Designing a minibinder against maleylacetoacetate isomerase

A phenylalanine sits beside a proline in a loop of maleylacetoacetate isomerase, our target from Pseudomonadota. It belongs to a broad site made of several helices and loops, across which we set a 65-residue minibinder. Every structure here is computed, and every effect on binding is a prediction rather than a measurement.

The target sequence: MKLYDYYRSSAAYRVRIALNIKQVHYQSETISLLDNDQNAAAYSAINPHRLVPGFSPDLSRDETSGETCDEKSNEANDTTSGVLGQSLAIIEYLDERYPEPPLLPHDLWQKARCREMALTVACDIHPLNNLRVLNYLNTELGVQQNEKMIWYHHWLARGFQTLEALVSRERASRQHQPFCCGDTPTMADLC

The starting binder: MPISIGMLYNKEARKTMKKIGQQVFPKKEEDEEAVAVVEEAAPDDKPLSREQIEKIGDAQYKYFI

Predicted complex (target, then binder):
């Protein structure tokens, strides 16, 4: 298994935590975001997101039929030629492939609440304040540094208000719930 | 190191998440800085003030990459 990674990326960090909790061995390949390597032809060809994390499972072991993919990837029918992007998609894939310890609650409603908290970070906090957005505000829209920090603080404060309400609701319904969804870390805690 | 929801609102969970984070984050000095900021800003179950959110956010700015 290979993780396309940058140590400073909080999204890639979520996946590293998931792999560590599940005790899964992987190869790390650094994509320097400071050097703009995510936009290089080699990486963008296999990851249309042009972001980290990117995840490449070991698909030489066909999961469905015991059938192995050809030792040489065939471009015409290669389902393994790209990477899986989106940290939450990768974590859910890992949770299904390596079910123990679980990163999602088993109960349907509790699982949805775990995803709700994780998606608040992944959809409503992190993307609005990602470096690529902040740089665009400056370079393309002429937003000055002080105005950019007003934007950054505003969307953090709004996101934290939501998170605090969600976490407080889950904790009020239970005794001894140190993590978002119970006694052990789940996907919400990683975000 | 990046801060996650598991580090924000419970001291027991914070200790566990810090331990896991130290195993997967290569800059140990940044681990101690991140935890210190959270412990100073929100040691327990209280809502964070705007000032506390901004302080955490300034320390976390470099991880929005």
């Amino acid at each position: 298994m290979k993780l396309y990674d940058y140590y400073r990326s909080s999204a890639a960090y979520r996946v590293r935590i998931a792999l560590n909790i599940k005790q899964v061995h992987y190869q790390s390949e650094t994509i320097s975001l400071l050097d703009n390597d995510q936009n290089a032809a080699a990486y963008s060809a296999i990851n249309p997101h042009r972001l980290v994390p990117g995840f490449s499972p070991d698909l030489s072991r066909d999961e469905t039929s015991g059938e192995t993919c050809d030792e040489k990837s065939n471009e015409a029918n290669d389902t393994t030629s790209g990477v899986l992007g989106q940290s939450l998609a990768i974590i859910e894939y890992l949770d299904e492939r390596y079910p123990e310890p679980p990163l999602l609650p088993h109960d349907l409603w509790q699982k949805a609440r775990c995803r709700e908290m994780a998606l608040t970070v992944a959809c409503d906090i992190h993307p609005l304040n990602n470096l690529r957005v902040l740089n665009y505000l400056n370079t393309e829209l002429g937003v000055q540094q002080n105005e950019k920090m007003i934007w950054y603080h505003h969307w953090l404060a709004r996101g934290f208000q939501t998170l605090e309400a969600l976490v407080s609701r889950e904790r009020a319904s239970r005794q001894h719930q140190p993590f978002c969804c119970g006694d052990t870390p789940t996907m919400a805690d990683l975000c | 190191m990046p801060i996650s929801i598991g580090m924000l609102y419970n001291k027991e969970a914070r200790k566990t998440m810090k331990k896991i984070g130290q195993q997967v984050f290569p800059k140990k000095e940044e681990d101690e800085e991140a935890v210190a900021v959270v412990e100073e800003a929100a040691p327990d179950d209280k809502p964070l003030s705007r000032e506390q959110i901004e302080k955490i956010g300034d320390a976390q700015y470099k991880y929005f990459i």

That phenylalanine is the target's Phe179, and the binder's second helix lies against it. Each variant carries one mutation in the binder and is compared with the parent sequence, meaning the best design so far.

1. Relative to the starting design, would D31Y be expected to raise or lower binding? Raise it, most likely. Asp31, in the binder's third helix, has no steady contact with the target, while the tyrosine just grazes the target's Tyr13. Binder Ile20 also picks up target Asn20, and binder Met1 leaves Tyr13. An uncharged ring may suit this aromatic neighborhood better than a carboxylate, though so light a touch explains little. D31Y is carried forward into the parent sequence.

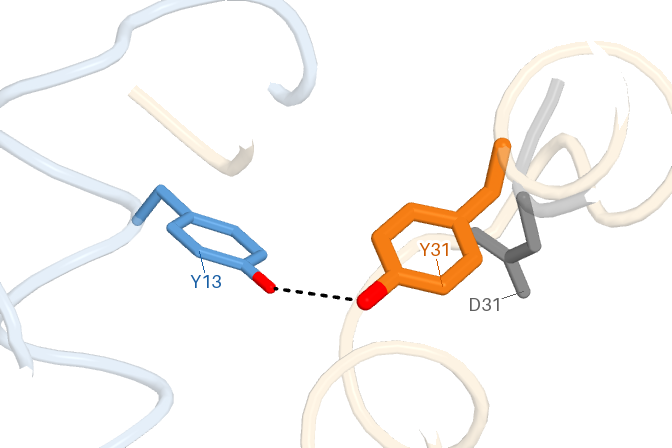
D31Y near the target's Tyr13, with the old side chain in gray, the new one in orange and target residues in blue. These views use one predicted model apiece and draw its polar contacts as dashes; the description keeps to bonds found in a majority of the models.

2. How does the P2I variant stack up against the parent sequence on predicted binding? Ahead of it. Pro2, in the binder's opening loop, rests against target Tyr13, which isoleucine only brushes, so the direct contact does not explain the gain. Other contacts shift, with binder Phe64 reaching Tyr13 and binder Ile65 reaching target Leu34. Perhaps a freer backbone with a nonpolar side chain lets both ends of the binder settle. The parent sequence now carries D31Y/P2I.

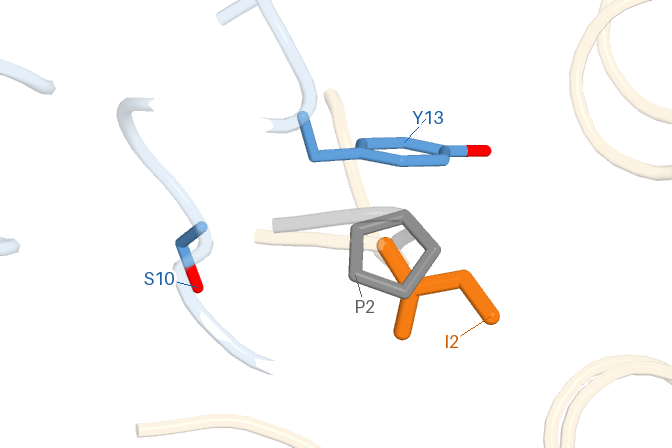
P2I beside the target's Ser10 and Tyr13.

3. Is predicted binding diminished in the E54I variant? No, it is about the same. Glu54, in the binder's fourth helix, leans on target His153, and isoleucine does likewise, although binder Arg50 loses target Ala157. The contact seems to need no negative charge. We keep the parent sequence.

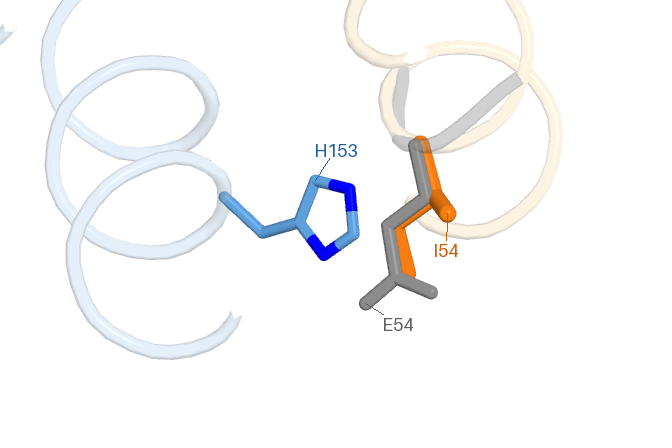
E54I next to the target's His153.

4. If I65T went into the binder, would the modelled complex be more or less stable? About equally stable. The terminal Ile65 nestles among the target's Tyr6, Arg8, Leu33, Leu34 and Leu131, with backbone hydrogen bonds to Arg8 and Ser10. Threonine keeps those bonds and gives up Tyr6, Leu33 and Leu34, but adds hydrogen bonds involving target Arg8, Ser10 and His126. Polar gains plausibly offset the lost packing, and Ile65 stays.

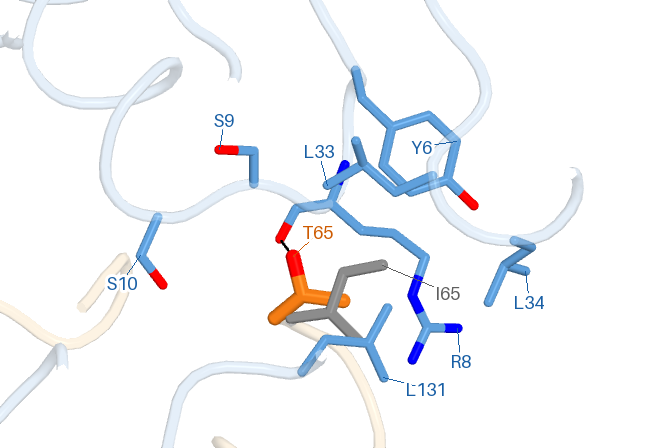
I65T among the target's Tyr6, Arg8, Ser10, Leu33, Leu34 and Leu131.

5. Hypothetically, would I2D make this binder worse or better? Far worse, by prediction. In the opening loop, aspartate actually lies against target Tyr13 more fully than isoleucine does, so more contact need not mean a better fit. Proline and isoleucine are both nonpolar, whereas a carboxylate is costly to strip of water and may be repelled by the target's nearby Asp189. Ile2 is retained.

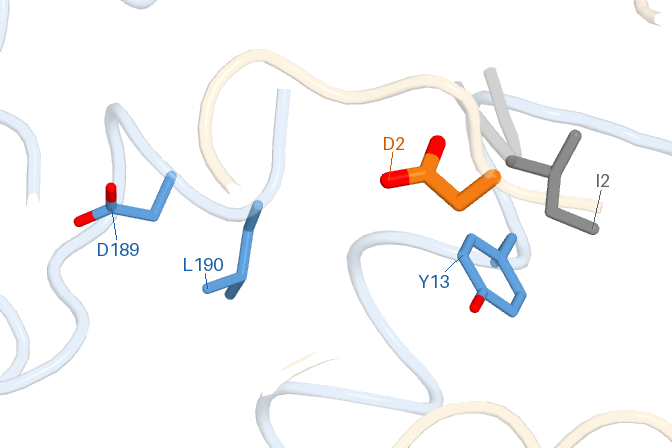
I2D with the target's Tyr13, Asp189 and Leu190.

6. Would L48M be expected to raise or lower binding? Neither; it would likely leave predicted binding unchanged. Leu48, in the loop before the binder's fourth helix, touches target Phe160 and hydrogen-bonds through its backbone to target Glu164. Methionine keeps the Phe160 contact and loses the bond, while binder Pro47 moves against Glu164. Either greasy side chain appears to serve the ring, and the parent sequence stands.

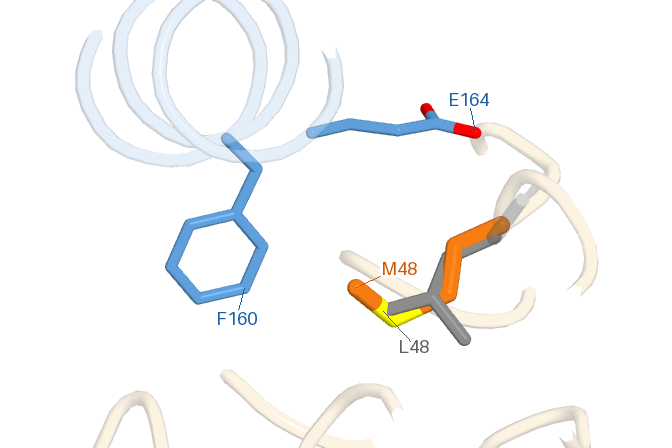
L48M near the target's Phe160 and Glu164.

7. Where does the F64E variant stand against the parent sequence on computed binding? Roughly level. Phe64, in the binder's tail, lies across the target's Arg8, Ser10 and Tyr13. Glutamate trades that packing for a hydrogen bond to Ser10, while binder Gln60 loses its own bond to that serine. This partly polar patch seems to accept either kind of partner. The mutation is not kept.

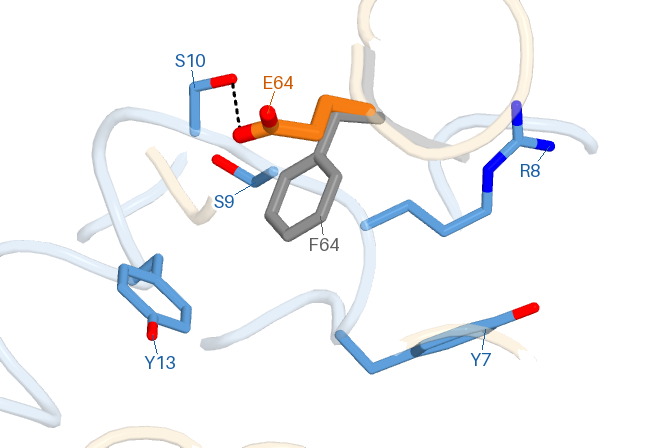
F64E facing the target's Arg8, Ser10 and Tyr13.

8. Does F25Y diminish predicted binding? No, it leaves it much as it was. Phe25, just past the binder's second helix, sits against the target's Tyr7 and Tyr13, and tyrosine holds the same contacts. The ring presumably does the work, since the added hydroxyl finds no partner on the target. Phe25 remains.

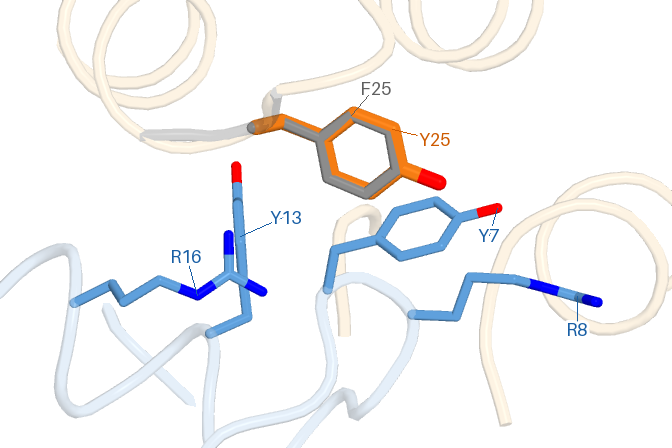
F25Y against the target's Tyr7 and Tyr13.

9. With N10V in the binder, should we expect a more or less stable complex? Less stable. Asn10 links the binder's first two helices and touches target Pro178, whereas valine shifts to target Phe179 and Cys180. Backbone hydrogen bonds from binder Gly6 to target Asp189 and from binder Tyr9 to target Arg171 disappear. Asparagine suits turns, and branched valine may distort this one at the expense of its neighbors. We stay with Asn10.

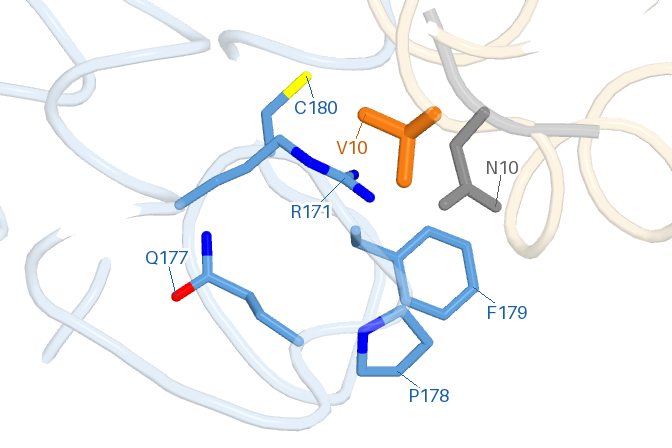
N10V by the target's Pro178, Phe179 and Cys180.

10. Would I20L, in the model, make the binder worse or better? Neither better nor worse. Ile20, in the binder's second helix, meets the target's Ile17, Asn20 and Ile21. Leucine keeps both isoleucines and engages Asn20 through a backbone hydrogen bond instead. This nonpolar patch seems indifferent to where the side chain branches, and the parent sequence is unchanged.

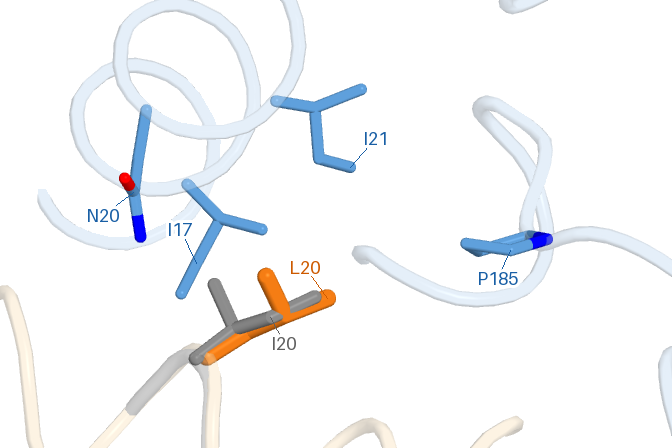
I20L with the target's Ile17, Asn20 and Ile21.

11. Relative to the parent sequence, is Y63Q predicted to raise or lower binding? Lower it, most likely. Tyr63 ends the binder's fourth helix with a backbone hydrogen bond to target Arg8, which glutamine preserves. Around it, however, the binder's Gln60, Tyr61 and Lys62 lose hydrogen bonds to the target's Ser10, Tyr152 and Arg8, respectively. New bonds, including a salt bridge from binder Glu30 to Arg8, apparently do not compensate. The ring may help position the helix end, and it stays.

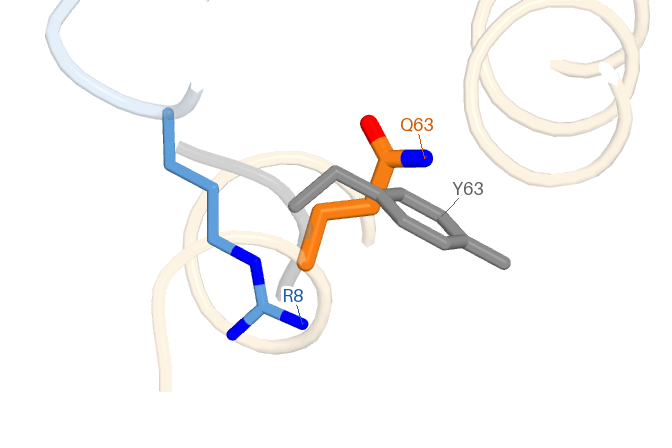
Y63Q beside the target's Arg8.

12. How does the Q60I variant compare with the parent sequence on predicted binding? It falls behind. Gln60, in the binder's fourth helix, hydrogen-bonds to target Ser10. Isoleucine cannot, and it only skims the target's Tyr152 and Leu156, while binder Phe64 slips off target Tyr13. A branched, nonpolar side chain may fit poorly where a flexible, polar one lay. Gln60 is kept.

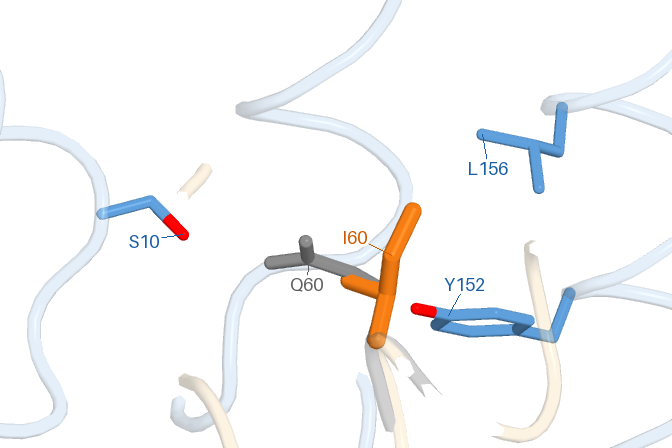
Q60I near the target's Ser10, Tyr152 and Leu156.

13. Is computed binding diminished in the K62Q variant? No, it is essentially undiminished. Lys62, near the end of the binder's fourth helix, hydrogen-bonds to target Arg8 through its backbone, and glutamine does the same. A backbone contact can survive a change of side chain, which is probably why the charge matters little. The parent sequence stands.

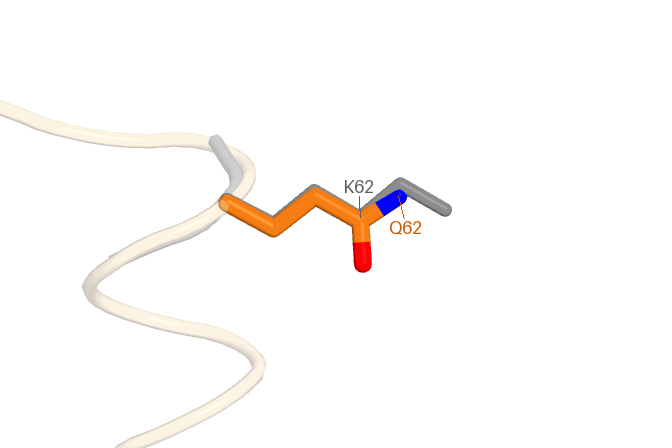
K62Q, with no target residue close enough to be drawn.

14. If A13F went into the binder, would the predicted complex be more or less stable? Much less stable. Ala13, in the binder's second helix, tucks against the target's Pro178 and Phe179. Phenylalanine reaches instead to the target's Ile17, Pro185, Asp189 and Leu190, and the binder's Asn10 and Glu12 both lose Pro178. The ring seems too large for the alanine's place and likely pushes the target's loop away. Ala13 stays.

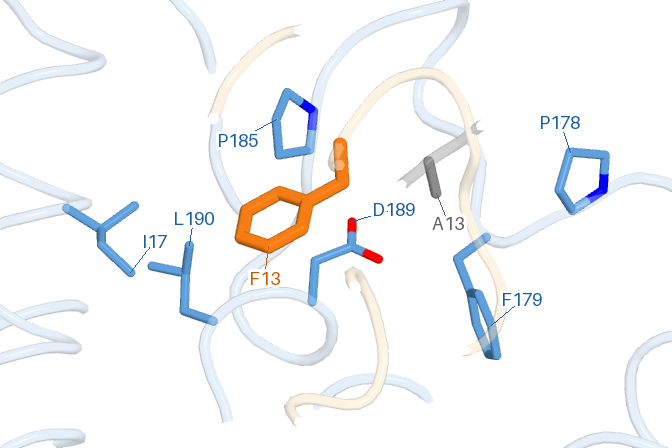
A13F amid the target's Ile17, Pro178, Phe179, Pro185, Asp189 and Leu190.

15. Hypothetically, would F64N leave us with a worse binder or a better one? Neither, by prediction. Like glutamate at this tail position, asparagine exchanges the ring's contacts with the target's Arg8, Ser10 and Tyr13 for a hydrogen bond to Ser10. Since a neutral amide does about as well as the acid, neither charge nor aromaticity looks essential here. We keep Phe64.

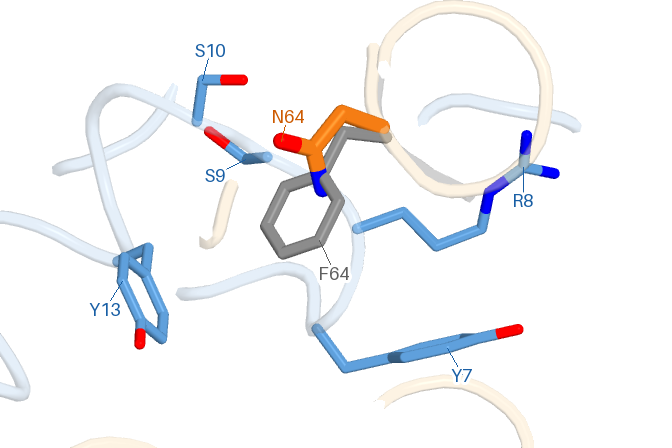
F64N alongside the target's Arg8, Ser10 and Tyr13.

16. Would Q60E be expected to raise or lower binding? It would probably do neither. Glutamate loses the hydrogen bond that binder Gln60 makes to target Ser10, and only lightly touches that serine and target Tyr152. Losing this bond is therefore unlikely to be the whole explanation for Q60I. What glutamine and glutamate share, and isoleucine lacks, is a flexible arm with a polar tip. The parent sequence is retained.

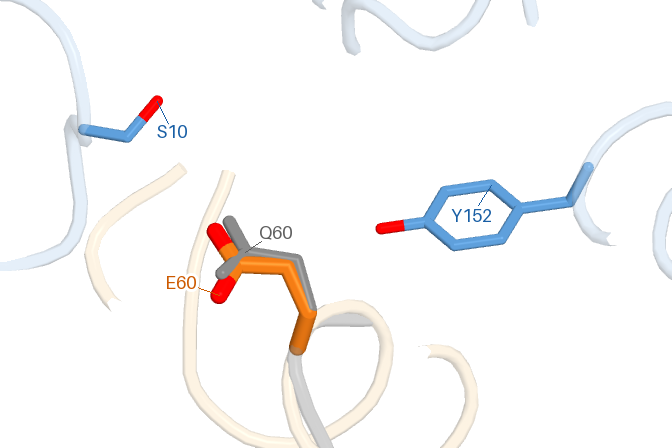
Q60E near the target's Ser10 and Tyr152.

17. How does the A13G variant stack up against the parent sequence in the model? Behind it. Without its methyl group, binder position 13 no longer nestles against the target's Pro178 and Phe179, and makes only a backbone hydrogen bond with Pro178. Glycine probably leaves a small gap and may also loosen the second helix. The alanine is kept.

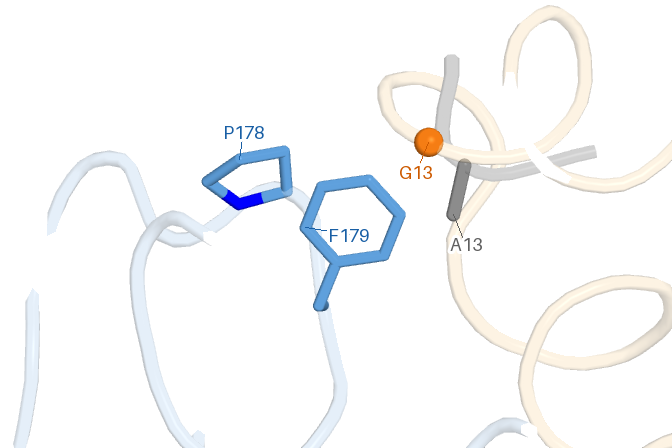
A13G opposite the target's Pro178 and Phe179.

18. Is predicted binding diminished in the A13K variant? Yes, diminished. Lysine abandons alanine's contacts with the target's Pro178 and Phe179 and stretches to target Asp183, hydrogen-bonding to the backbone of Thr184 and forming a salt bridge with Asp189. Meanwhile binder Glu12 loses Pro178 and binder Thr16 loses Phe179. As with phenylalanine and glycine, the snug fit is gone, and the salt bridge apparently cannot repay that loss. Ala13 remains.

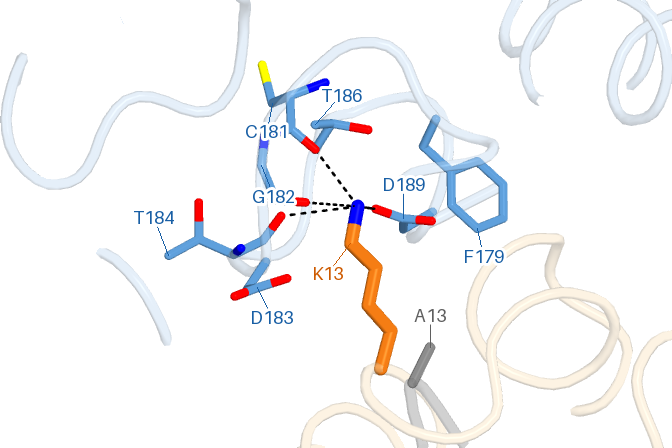
A13K with the target's Phe179, Asp183, Thr184 and Asp189.

The best design overall is D31Y/P2I, with a confidently modelled interface and predicted binding far better than that of the starting design.

Its sequence: MIISIGMLYNKEARKTMKKIGQQVFPKKEEYEEAVAVVEEAAPDDKPLSREQIEKIGDAQYKYFI

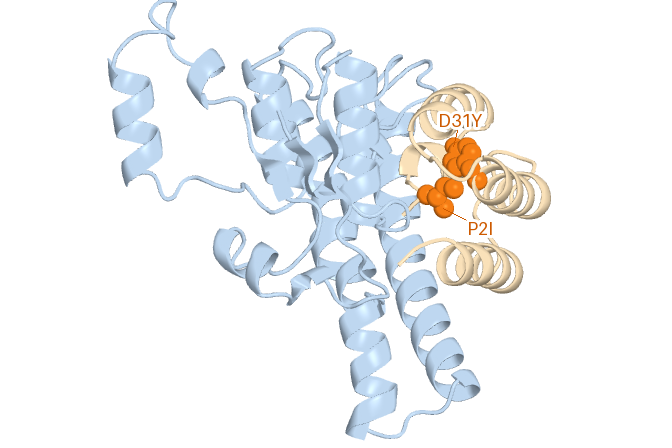
The whole final complex, with the target in pale blue, the binder in pale orange and the side chains that differ from the start as orange spheres.

So what does this target want from a binder? The predictions favor a close fit to its Pro178 and Phe179, with alanine at binder position 13 and asparagine in the turn at position 10. Near target Tyr13, they favor isoleucine at binder position 2 and tyrosine at 31, although neither makes much direct contact. In the binder's fourth helix, they favor a flexible polar side chain at 60 and tyrosine over glutamine at 63.

Much of the modelled interface is nonpolar. Binder position 20 takes isoleucine or leucine against target Ile17 and Ile21, position 25 takes phenylalanine or tyrosine against target Tyr7 and Tyr13, and position 48 takes leucine or methionine against target Phe160. The binder's Ile5, Tyr9, Met17, Val24, Ile53 and Tyr61 also make broad contacts, but no variant tests them. Binder positions 54, 62, 64 and 65 tolerate the changes tried, with no predicted gain.

Above all, the predictions argue against aspartate at binder position 2 and a bulky ring at 13. They also disfavor glycine or lysine at 13, valine at 10 and isoleucine at 60. A new contact, even a salt bridge, seems a poor trade when it unseats the residues around it.